Picture a cysteine on a helix, with small alanines around it and acidic side chains close by. That cysteine sits in the middle of the site we are looking at today, on a SpoVG family protein. These are small bacterial proteins, known for binding nucleic acids and first linked to spore formation. The sequence we use may be one domain of the full protein.

Target: MSIECIKFQSVNKGTFIGYADFYIPKTGLEIYGCQLFQKDGKRWINMPAREYAGEQGEKKYAPHLRYRDPAHKELFNEYALKAIDKKCAELASQSATKPPMEEVPF

The binder is a nanobody, a single antibody domain that reaches its target mainly through three loops, CDR1 to CDR3.

Starting nanobody: QVQLVESGGGLVQAGGSLRLSCAASGITVSDNILAWYRQDPGKQRALVARIFTAGVTNYDDSVKGRFTISRDNAKNTVHLQMNSLKPEDTAVYYCNAFDYSRATAYWGQGTQVTVSS

The predicted pose of the binder on its target:
Amino acid sequence: MSIECIKFQSVNKGTFIGYADFYIPKTGLEIYGCQLFQKDGKRWINMPAREYAGEQGEKKYAPHLRYRDPAHKELFNEYALKAIDKKCAELASQSATKPPMEEVPF
Amino acid sequence: QVQLVESGGGLVQAGGSLRLSCAASGITVSDNILAWYRQDPGKQRALVARIFTAGVTNYDDSVKGRFTISRDNAKNTVHLQMNSLKPEDTAVYYCNAFDYSRATAYWGQGTQVTVSS
């Protein structure tokens, strides 16, 4: 399975690192607003969800998307995390794209 | 205020070894992407080695098997062990970090490595 990260946007609120948008070429599907979490060196992706209030006013979330098979969810998480890392590594590399200023023009 | 400070560069004979160190502040090395780049005169900085949060590493083909990137989470440092050095490894080496919490990259000031024949 191939997954591309279209966009990564940092939030940095506790364990919630940011939002990521994905493109899955095999299906043609784009998924917006997935959430990246990190705690104790472990990372995971949650599907886009709407927030609602529980009976005692606590925050709860209903996902808009889910995989029926847990094994497919694990595979998606594996490839989605790799896609985010690739996107962020590309952003890091782009910061190295200053014009060749030491190159003598000629 | 993220700061990366390289050290450990210098002059070494071909076949020798150097160990570069990058001390990070304002960013946690275990939570972010850390890398070493090199810059030749008049060229863009080129990736040498990268380490991801999960510990996965990438290397440029020219250094694979000779260089090892690693990190020390307790000291918040990243290292590049450079073995079997060749004159073509001569360059300024930069520490680079991508900070997920700010979605941006930071650079050190660079350290010169010179390999003589």

Every structure and every outcome I describe is a computer model's prediction, and nothing here has been measured at the bench. Nanobody residues are numbered straight along the chain shown.

In the starting model, CDR3 does much of the work. The nanobody's Phe98 lies against the target's Cys88, Leu91 and Ala92, while its Tyr100 covers Phe8 and Cys88 and hydrogen-bonds to Asp85. From CDR2, Phe52 rests on Asp85 and Ala89. Framework residues Tyr37 and Trp107 hydrogen-bond to Ser93 and Ser95, further along the helix. This design is the current lead as we begin, and each trial is judged against whichever design leads at that moment.

Trial 1 is A105P, in CDR3. It ranks worse, and the lead stays. Ala105 is a small side chain sitting against the target's Ala92. With proline there, the model no longer places the residue with confidence. Proline is bulkier and stiffens the backbone, which may suit this tight spot poorly.

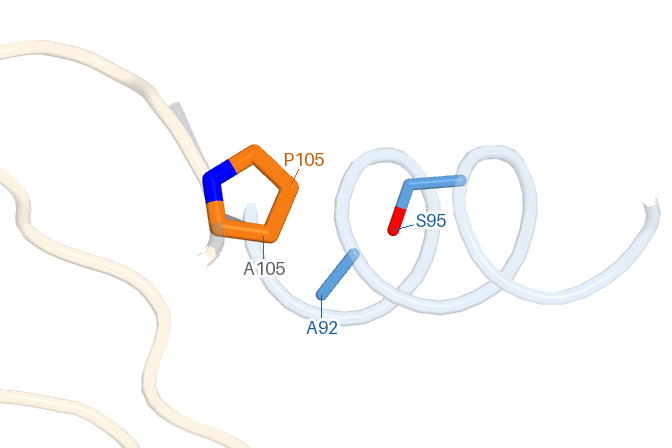
Close-up of A105P near the target's Ala92 and Ser95, with the old side chain in gray, the new one in orange and the target's residues in blue. Here and below, any dashes link polar atoms that lie close in one sampled model; the description keeps to bonds found in a majority of the models.

Trial 2 pairs D31N in CDR1 with S101D in CDR3. The pair scores far below the current lead and is dropped. Before the change, Asp31 hydrogen-bonds to the target's Gln38, and Ser101 touches Asn12 and makes a backbone hydrogen bond to Ser10. Afterwards neither residue has a reliable position. One mutation removes a charge and the other adds one, and nothing here separates their effects.

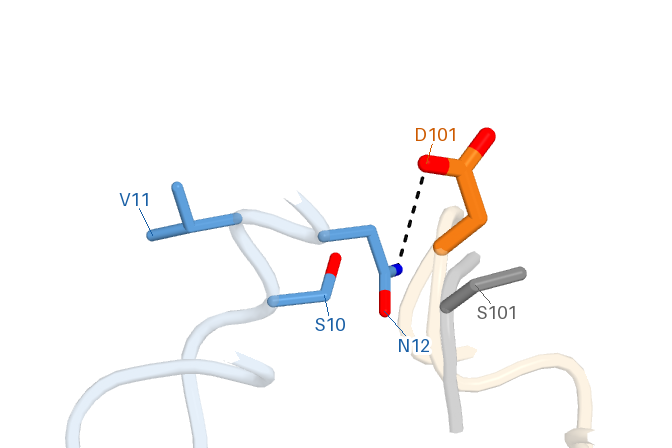
Close-up of S101D, with the target's Ser10, Val11 and Asn12 drawn.

Trial 3 is A54D, in CDR2. Predicted binding is greatly improved, so Asp54 is carried forward. Yet neither the old alanine nor the new aspartate holds a steady contact with the target. The mutation adds a negative charge at the edge of the interface, but the contacts do not explain the size of the gain.

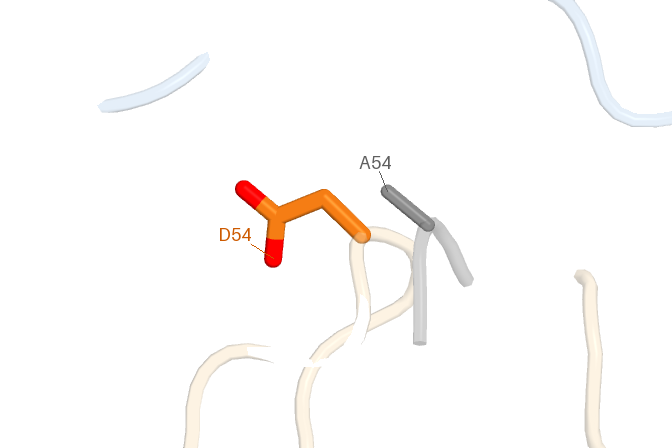
Close-up of A54D, where no target residue is close enough to be drawn.

Trial 4 changes two aromatic residues of CDR3 together, F98G and Y100F. The modelled interaction gets far weaker, and the lead holds. Phe98 had covered Cys88, Leu91 and Ala92; glycine has no side chain to do that. Tyr100 had paired with Asp85 through a hydrogen bond, and phenylalanine lacks the hydroxyl group. Either loss could plausibly hurt, and the pair cannot tell us which matters more.

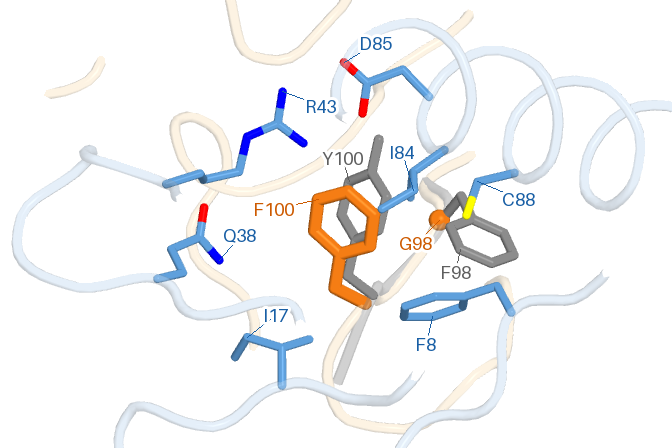
Close-up of Y100F and F98G laid onto the earlier design's pose, with target residues including Phe8, Asp85 and Cys88.

Trial 5 is F98H, on its own. It ranks far worse, and Phe98 stays. Histidine keeps an aromatic ring but is smaller and more polar. The surface it faces, Cys88, Leu91 and Ala92, is largely nonpolar, so polarity is a likely part of the problem. The model finds no dependable placement for the new side chain.

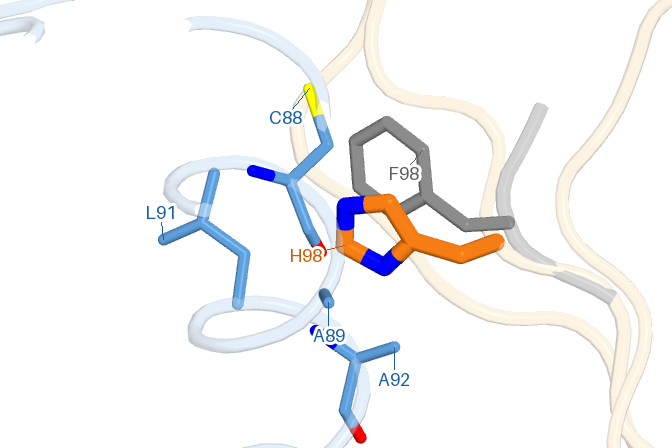
Close-up of F98H laid onto the earlier design's pose, beside the target's Cys88, Ala89, Leu91 and Ala92.

Trial 6 is A103N, also in CDR3. Predicted binding is much reduced, and the mutation is not kept. Ala103 is a small, greasy contact for the target's Phe8. Asparagine is larger and polar, a poor match for an aromatic ring of that kind, and its position in the model is uncertain.

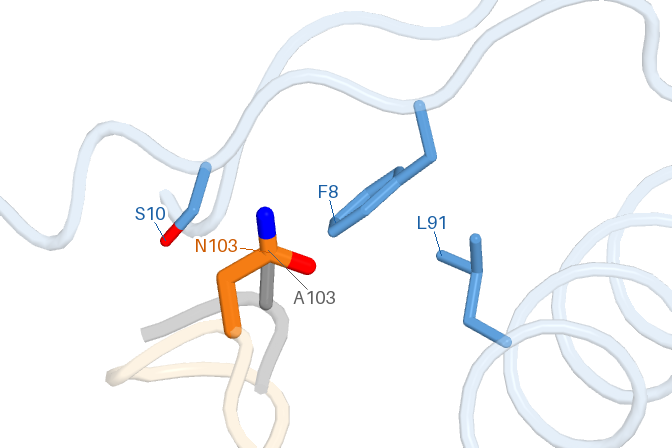
Close-up of A103N, with the target's Phe8, Ser10 and Leu91 drawn.

Trial 7 joins F52N in CDR2 to Y100H in CDR3. The double mutant falls far below the current lead, which is unchanged. Phe52 had rested on Asp85 and Ala89, and Tyr100 had covered Phe8 and Cys88 while hydrogen-bonding to Asp85. Both replacements are smaller and offer less nonpolar surface, which may be why the modelled contacts become unreliable. The two effects remain tangled.

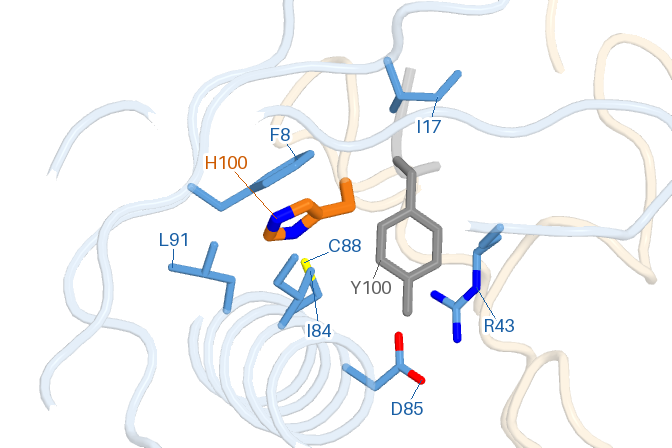
Close-up of Y100H laid onto the earlier design's pose, with target residues including Phe8, Asp85 and Cys88.

Trial 8 returns to position 105 with A105M. The score lands far below the lead, so alanine remains. Methionine is nonpolar, as alanine is, but much longer. Like the proline tried earlier, it is bigger than the residue it replaces, so limited room beside Ala92 is a reasonable inference.

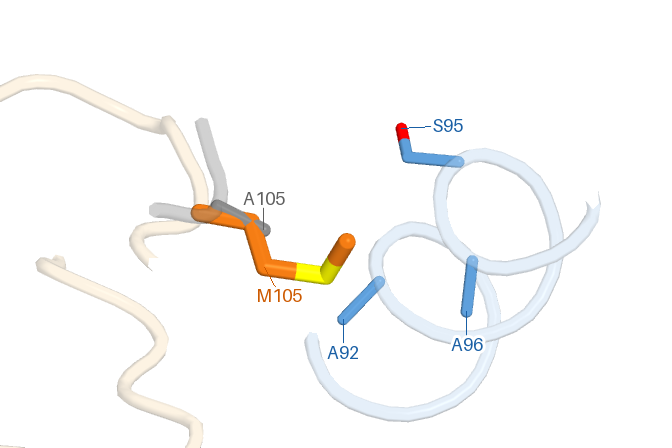
Close-up of A105M, with the target's Ala92, Ser95 and Ala96 drawn.

Trial 9 puts two lysines into CDR3, F98K and S101K. The modelled interaction weakens greatly, and neither lysine is kept. Lys98 would set a positive charge against the nonpolar patch that Phe98 covers. Ser101 touches Asn12 in the lead, and its own share of the loss cannot be read from this pair.

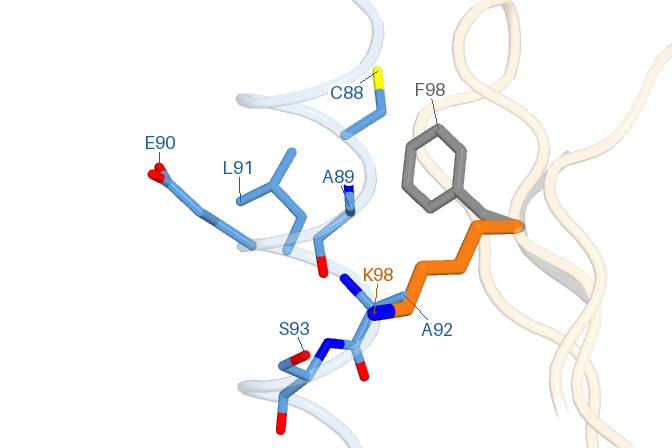
Close-up of F98K laid onto the earlier design's pose, with target residues including Cys88, Leu91 and Ala92.

Trial 10 is a gentler pair, S101A and R102K. It ranks worse, though not drastically, and is set aside. Here the contacts argue the other way. Ala101 still touches Asn12 and gains a backbone hydrogen bond to Ser10, Lys102 grazes Ser10 just as Arg102 did, and the nanobody's Arg45 gains a backbone-to-backbone hydrogen bond with Ala96. The contacts leave the drop unexplained.

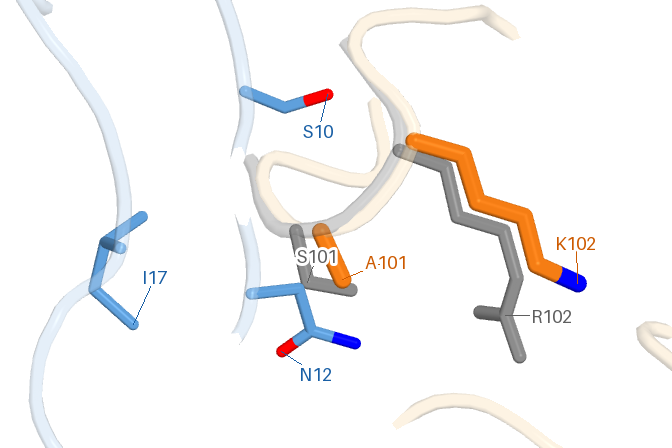
Close-up of S101A and R102K, with the target's Ser10, Asn12 and Ile17 drawn.

Trial 11 combines S30R in CDR1 with D99A in CDR3. Predicted binding is improved, and both mutations join the lead. Ser30 had no steady contact; Arg30 now lies against the target's Asp40 and Gly41, where opposite charges may help. Position 99 touches nothing before or after. Nearby, Asp31 makes a backbone hydrogen bond to Gln38 and Tyr100 reaches Ile84, though Ile33 loses Ala89 and Asp54 sits close to the like-charged Asp85. The credit stays shared.

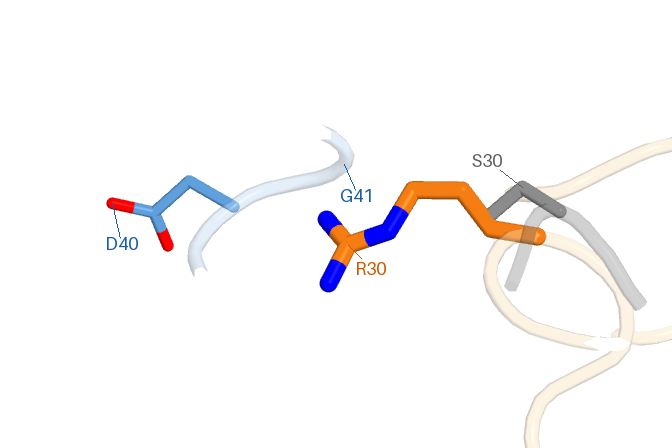
Close-up of S30R beside the target's Asp40 and Gly41.

Trial 12 is R30E, which reverses the charge at that same CDR1 position. It scores below the current lead, so Arg30 stays. Glu30 has no steady contact with Asp40 or Gly41, and the backbone hydrogen bond from Asp31 to Gln38 disappears too. Repulsion between Glu30 and Asp40 is a plausible cause.

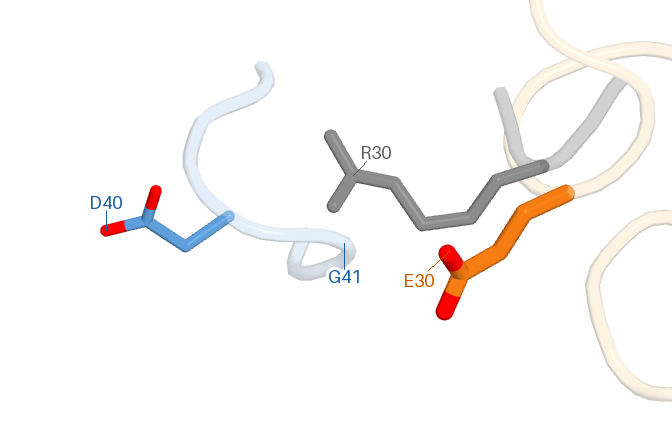
Close-up of R30E, with the target's Asp40 and Gly41 drawn.

Trial 13 is V56T, in CDR2. Predicted binding is essentially unchanged, and the lead keeps its valine. Neither side chain has a steady contact with the target, so a flat result fits.

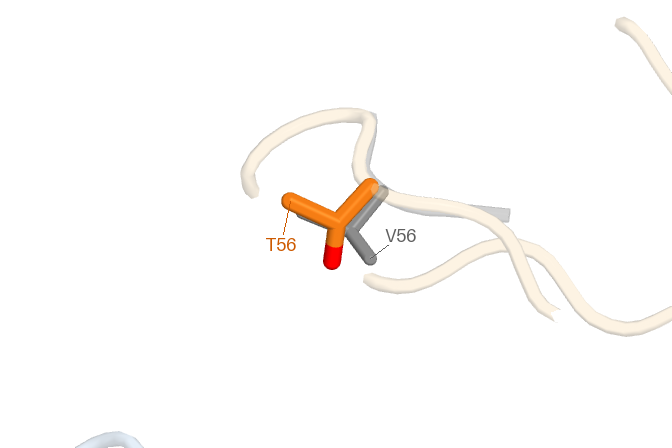
Close-up of V56T, where no target residue is close enough to be drawn.

Trial 14 adds two acids, T53E in CDR2 and A103D in CDR3. The pair ranks far worse and is rejected. Thr53 only brushes Gln38 and Arg43, while Ala103 sits on Phe8. A charge against that aromatic ring is a likely liability, in line with the asparagine result, but the part played by Glu53 is unknown.

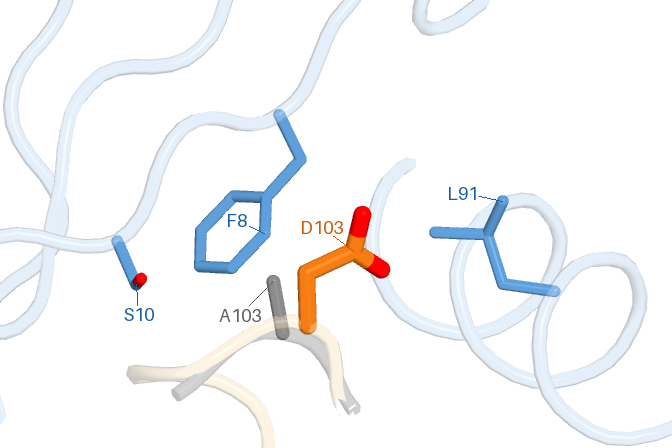
Close-up of A103D laid onto the earlier design's pose, with the target's Phe8, Ser10 and Leu91 drawn.

Trial 15 is T53P, in CDR2. It ranks better, and Pro53 is carried forward. Proline now rests on the target's Arg43, which threonine only brushed. Around it, Asp54 forms a salt bridge with Lys82, Ile33 regains Ala89 and Ser101 reaches Ile17. There are costs: Arg50 loses its hydrogen bond to Ser93, Tyr100 leaves Phe8 and Ala105 leaves Ala92. The new contacts, the salt bridge especially, may outweigh them.

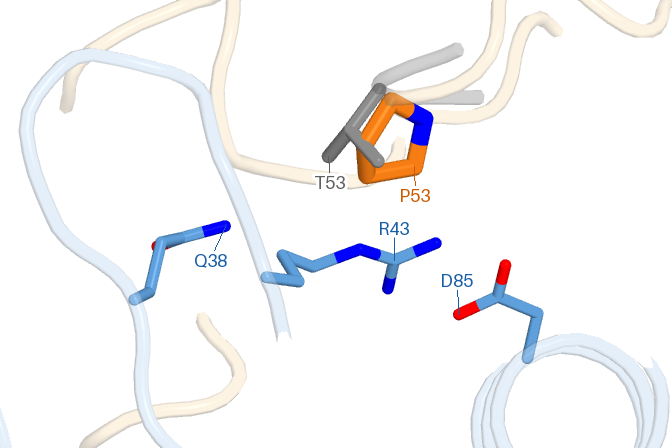
Close-up of T53P, with the target's Gln38, Arg43 and Asp85 drawn.

Trial 16 tries V56T again, now beside Pro53. Once more the score barely moves, and valine stays. Val56 had only a faint touch on Lys82, which threonine gives up, while Arg50 recovers its hydrogen bond to Ser93. These small shifts may simply offset each other.

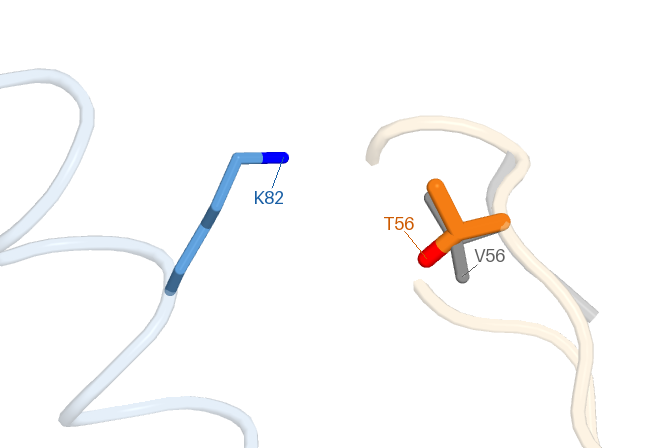
Close-up of V56T near the target's Lys82.

Trial 17 is Y100W, a single mutation in CDR3. The modelled interaction becomes far weaker, and Tyr100 is retained. In the lead, tyrosine covers Ile84 and Cys88 and hydrogen-bonds to Asp85. Tryptophan is aromatic too, but larger and without the hydroxyl, so it may fail on fit, on hydrogen bonding, or on both.

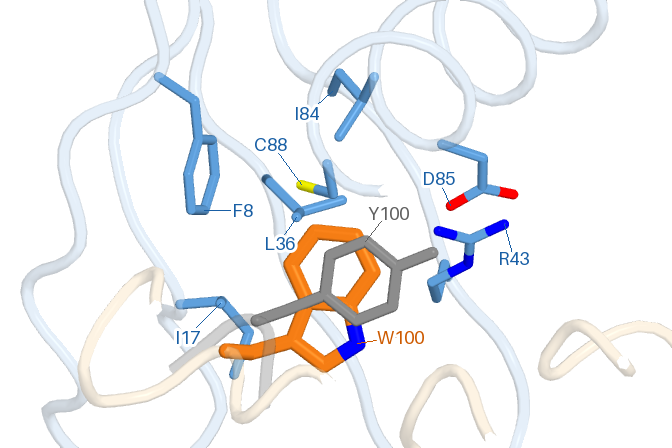
Close-up of Y100W, with target residues including Ile84, Asp85 and Cys88.

Trial 18 is F98I. Predicted binding is sharply reduced, and phenylalanine stays. Isoleucine is nonpolar but has no aromatic ring, and the model cannot settle it against Cys88, Leu91 and Ala92. Greasiness alone seems insufficient here.

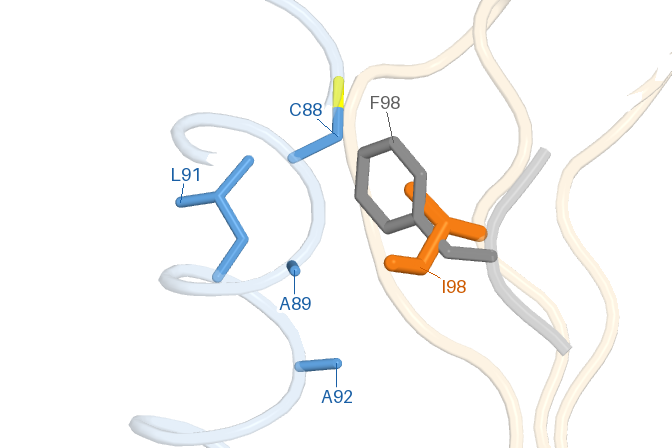
Close-up of F98I, with the target's Cys88, Ala89, Leu91 and Ala92 drawn.

That was the last trial. The best design is the one from trial 15, carrying S30R, T53P, A54D and D99A, and it ranks far better than the starting nanobody in the predictions.

Final nanobody: QVQLVESGGGLVQAGGSLRLSCAASGITVRDNILAWYRQDPGKQRALVARIFPDGVTNYDDSVKGRFTISRDNAKNTVHLQMNSLKPEDTAVYYCNAFAYSRATAYWGQGTQVTVSS

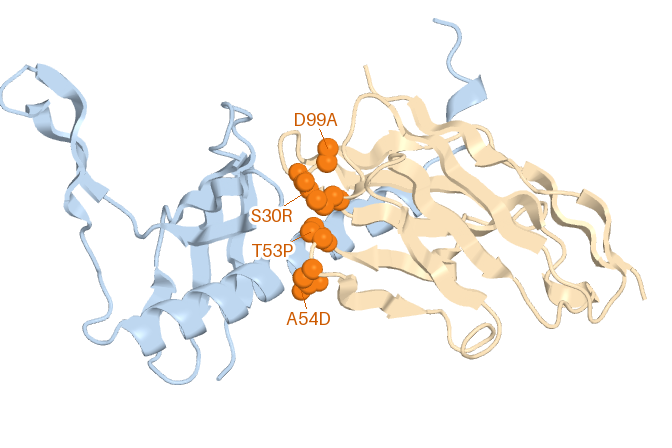
The whole final complex, with the target in pale blue, the nanobody in pale orange and the side chains that differ from the start shown as orange spheres.

So what does this target want from a binder? At the center, the predictions favor a nonpolar aromatic at position 98, over Cys88, Leu91 and Ala92. Histidine and isoleucine each fail there alone, and glycine and lysine fail in pairs. Position 100 favors tyrosine, whose ring covers Ile84 and Cys88 while it hydrogen-bonds to Asp85. Tryptophan fails alone; phenylalanine and histidine fail only in company, so their verdicts are less certain. Phe52 looks useful beside Ala89, though its one test was also shared.

Next to these, keep side chains small. Alanine beats both larger residues tried at 105, even though its contact with Ala92 is absent from the final model. At 103, alanine is favored over asparagine, and aspartate fares badly in a pair, so polar groups facing Phe8 are best avoided.

Around the rim, match the charges. Arginine at 30 suits Asp40, and glutamate there is worse. Aspartate at 54 is strongly favored over alanine, and in the final model it pairs with Lys82, although Asp85 is uncomfortably near. Proline at 53 rests well on Arg43. Position 56 accepts valine or threonine equally.

Some questions stay open. D99A was only tested alongside S30R, and the changes at 31, 101 and 102 always came with a partner. Tyr37 and Trp107 hydrogen-bond to Ser93 and Ser95 in the final model, but neither was ever varied, so their importance is inferred from contacts alone.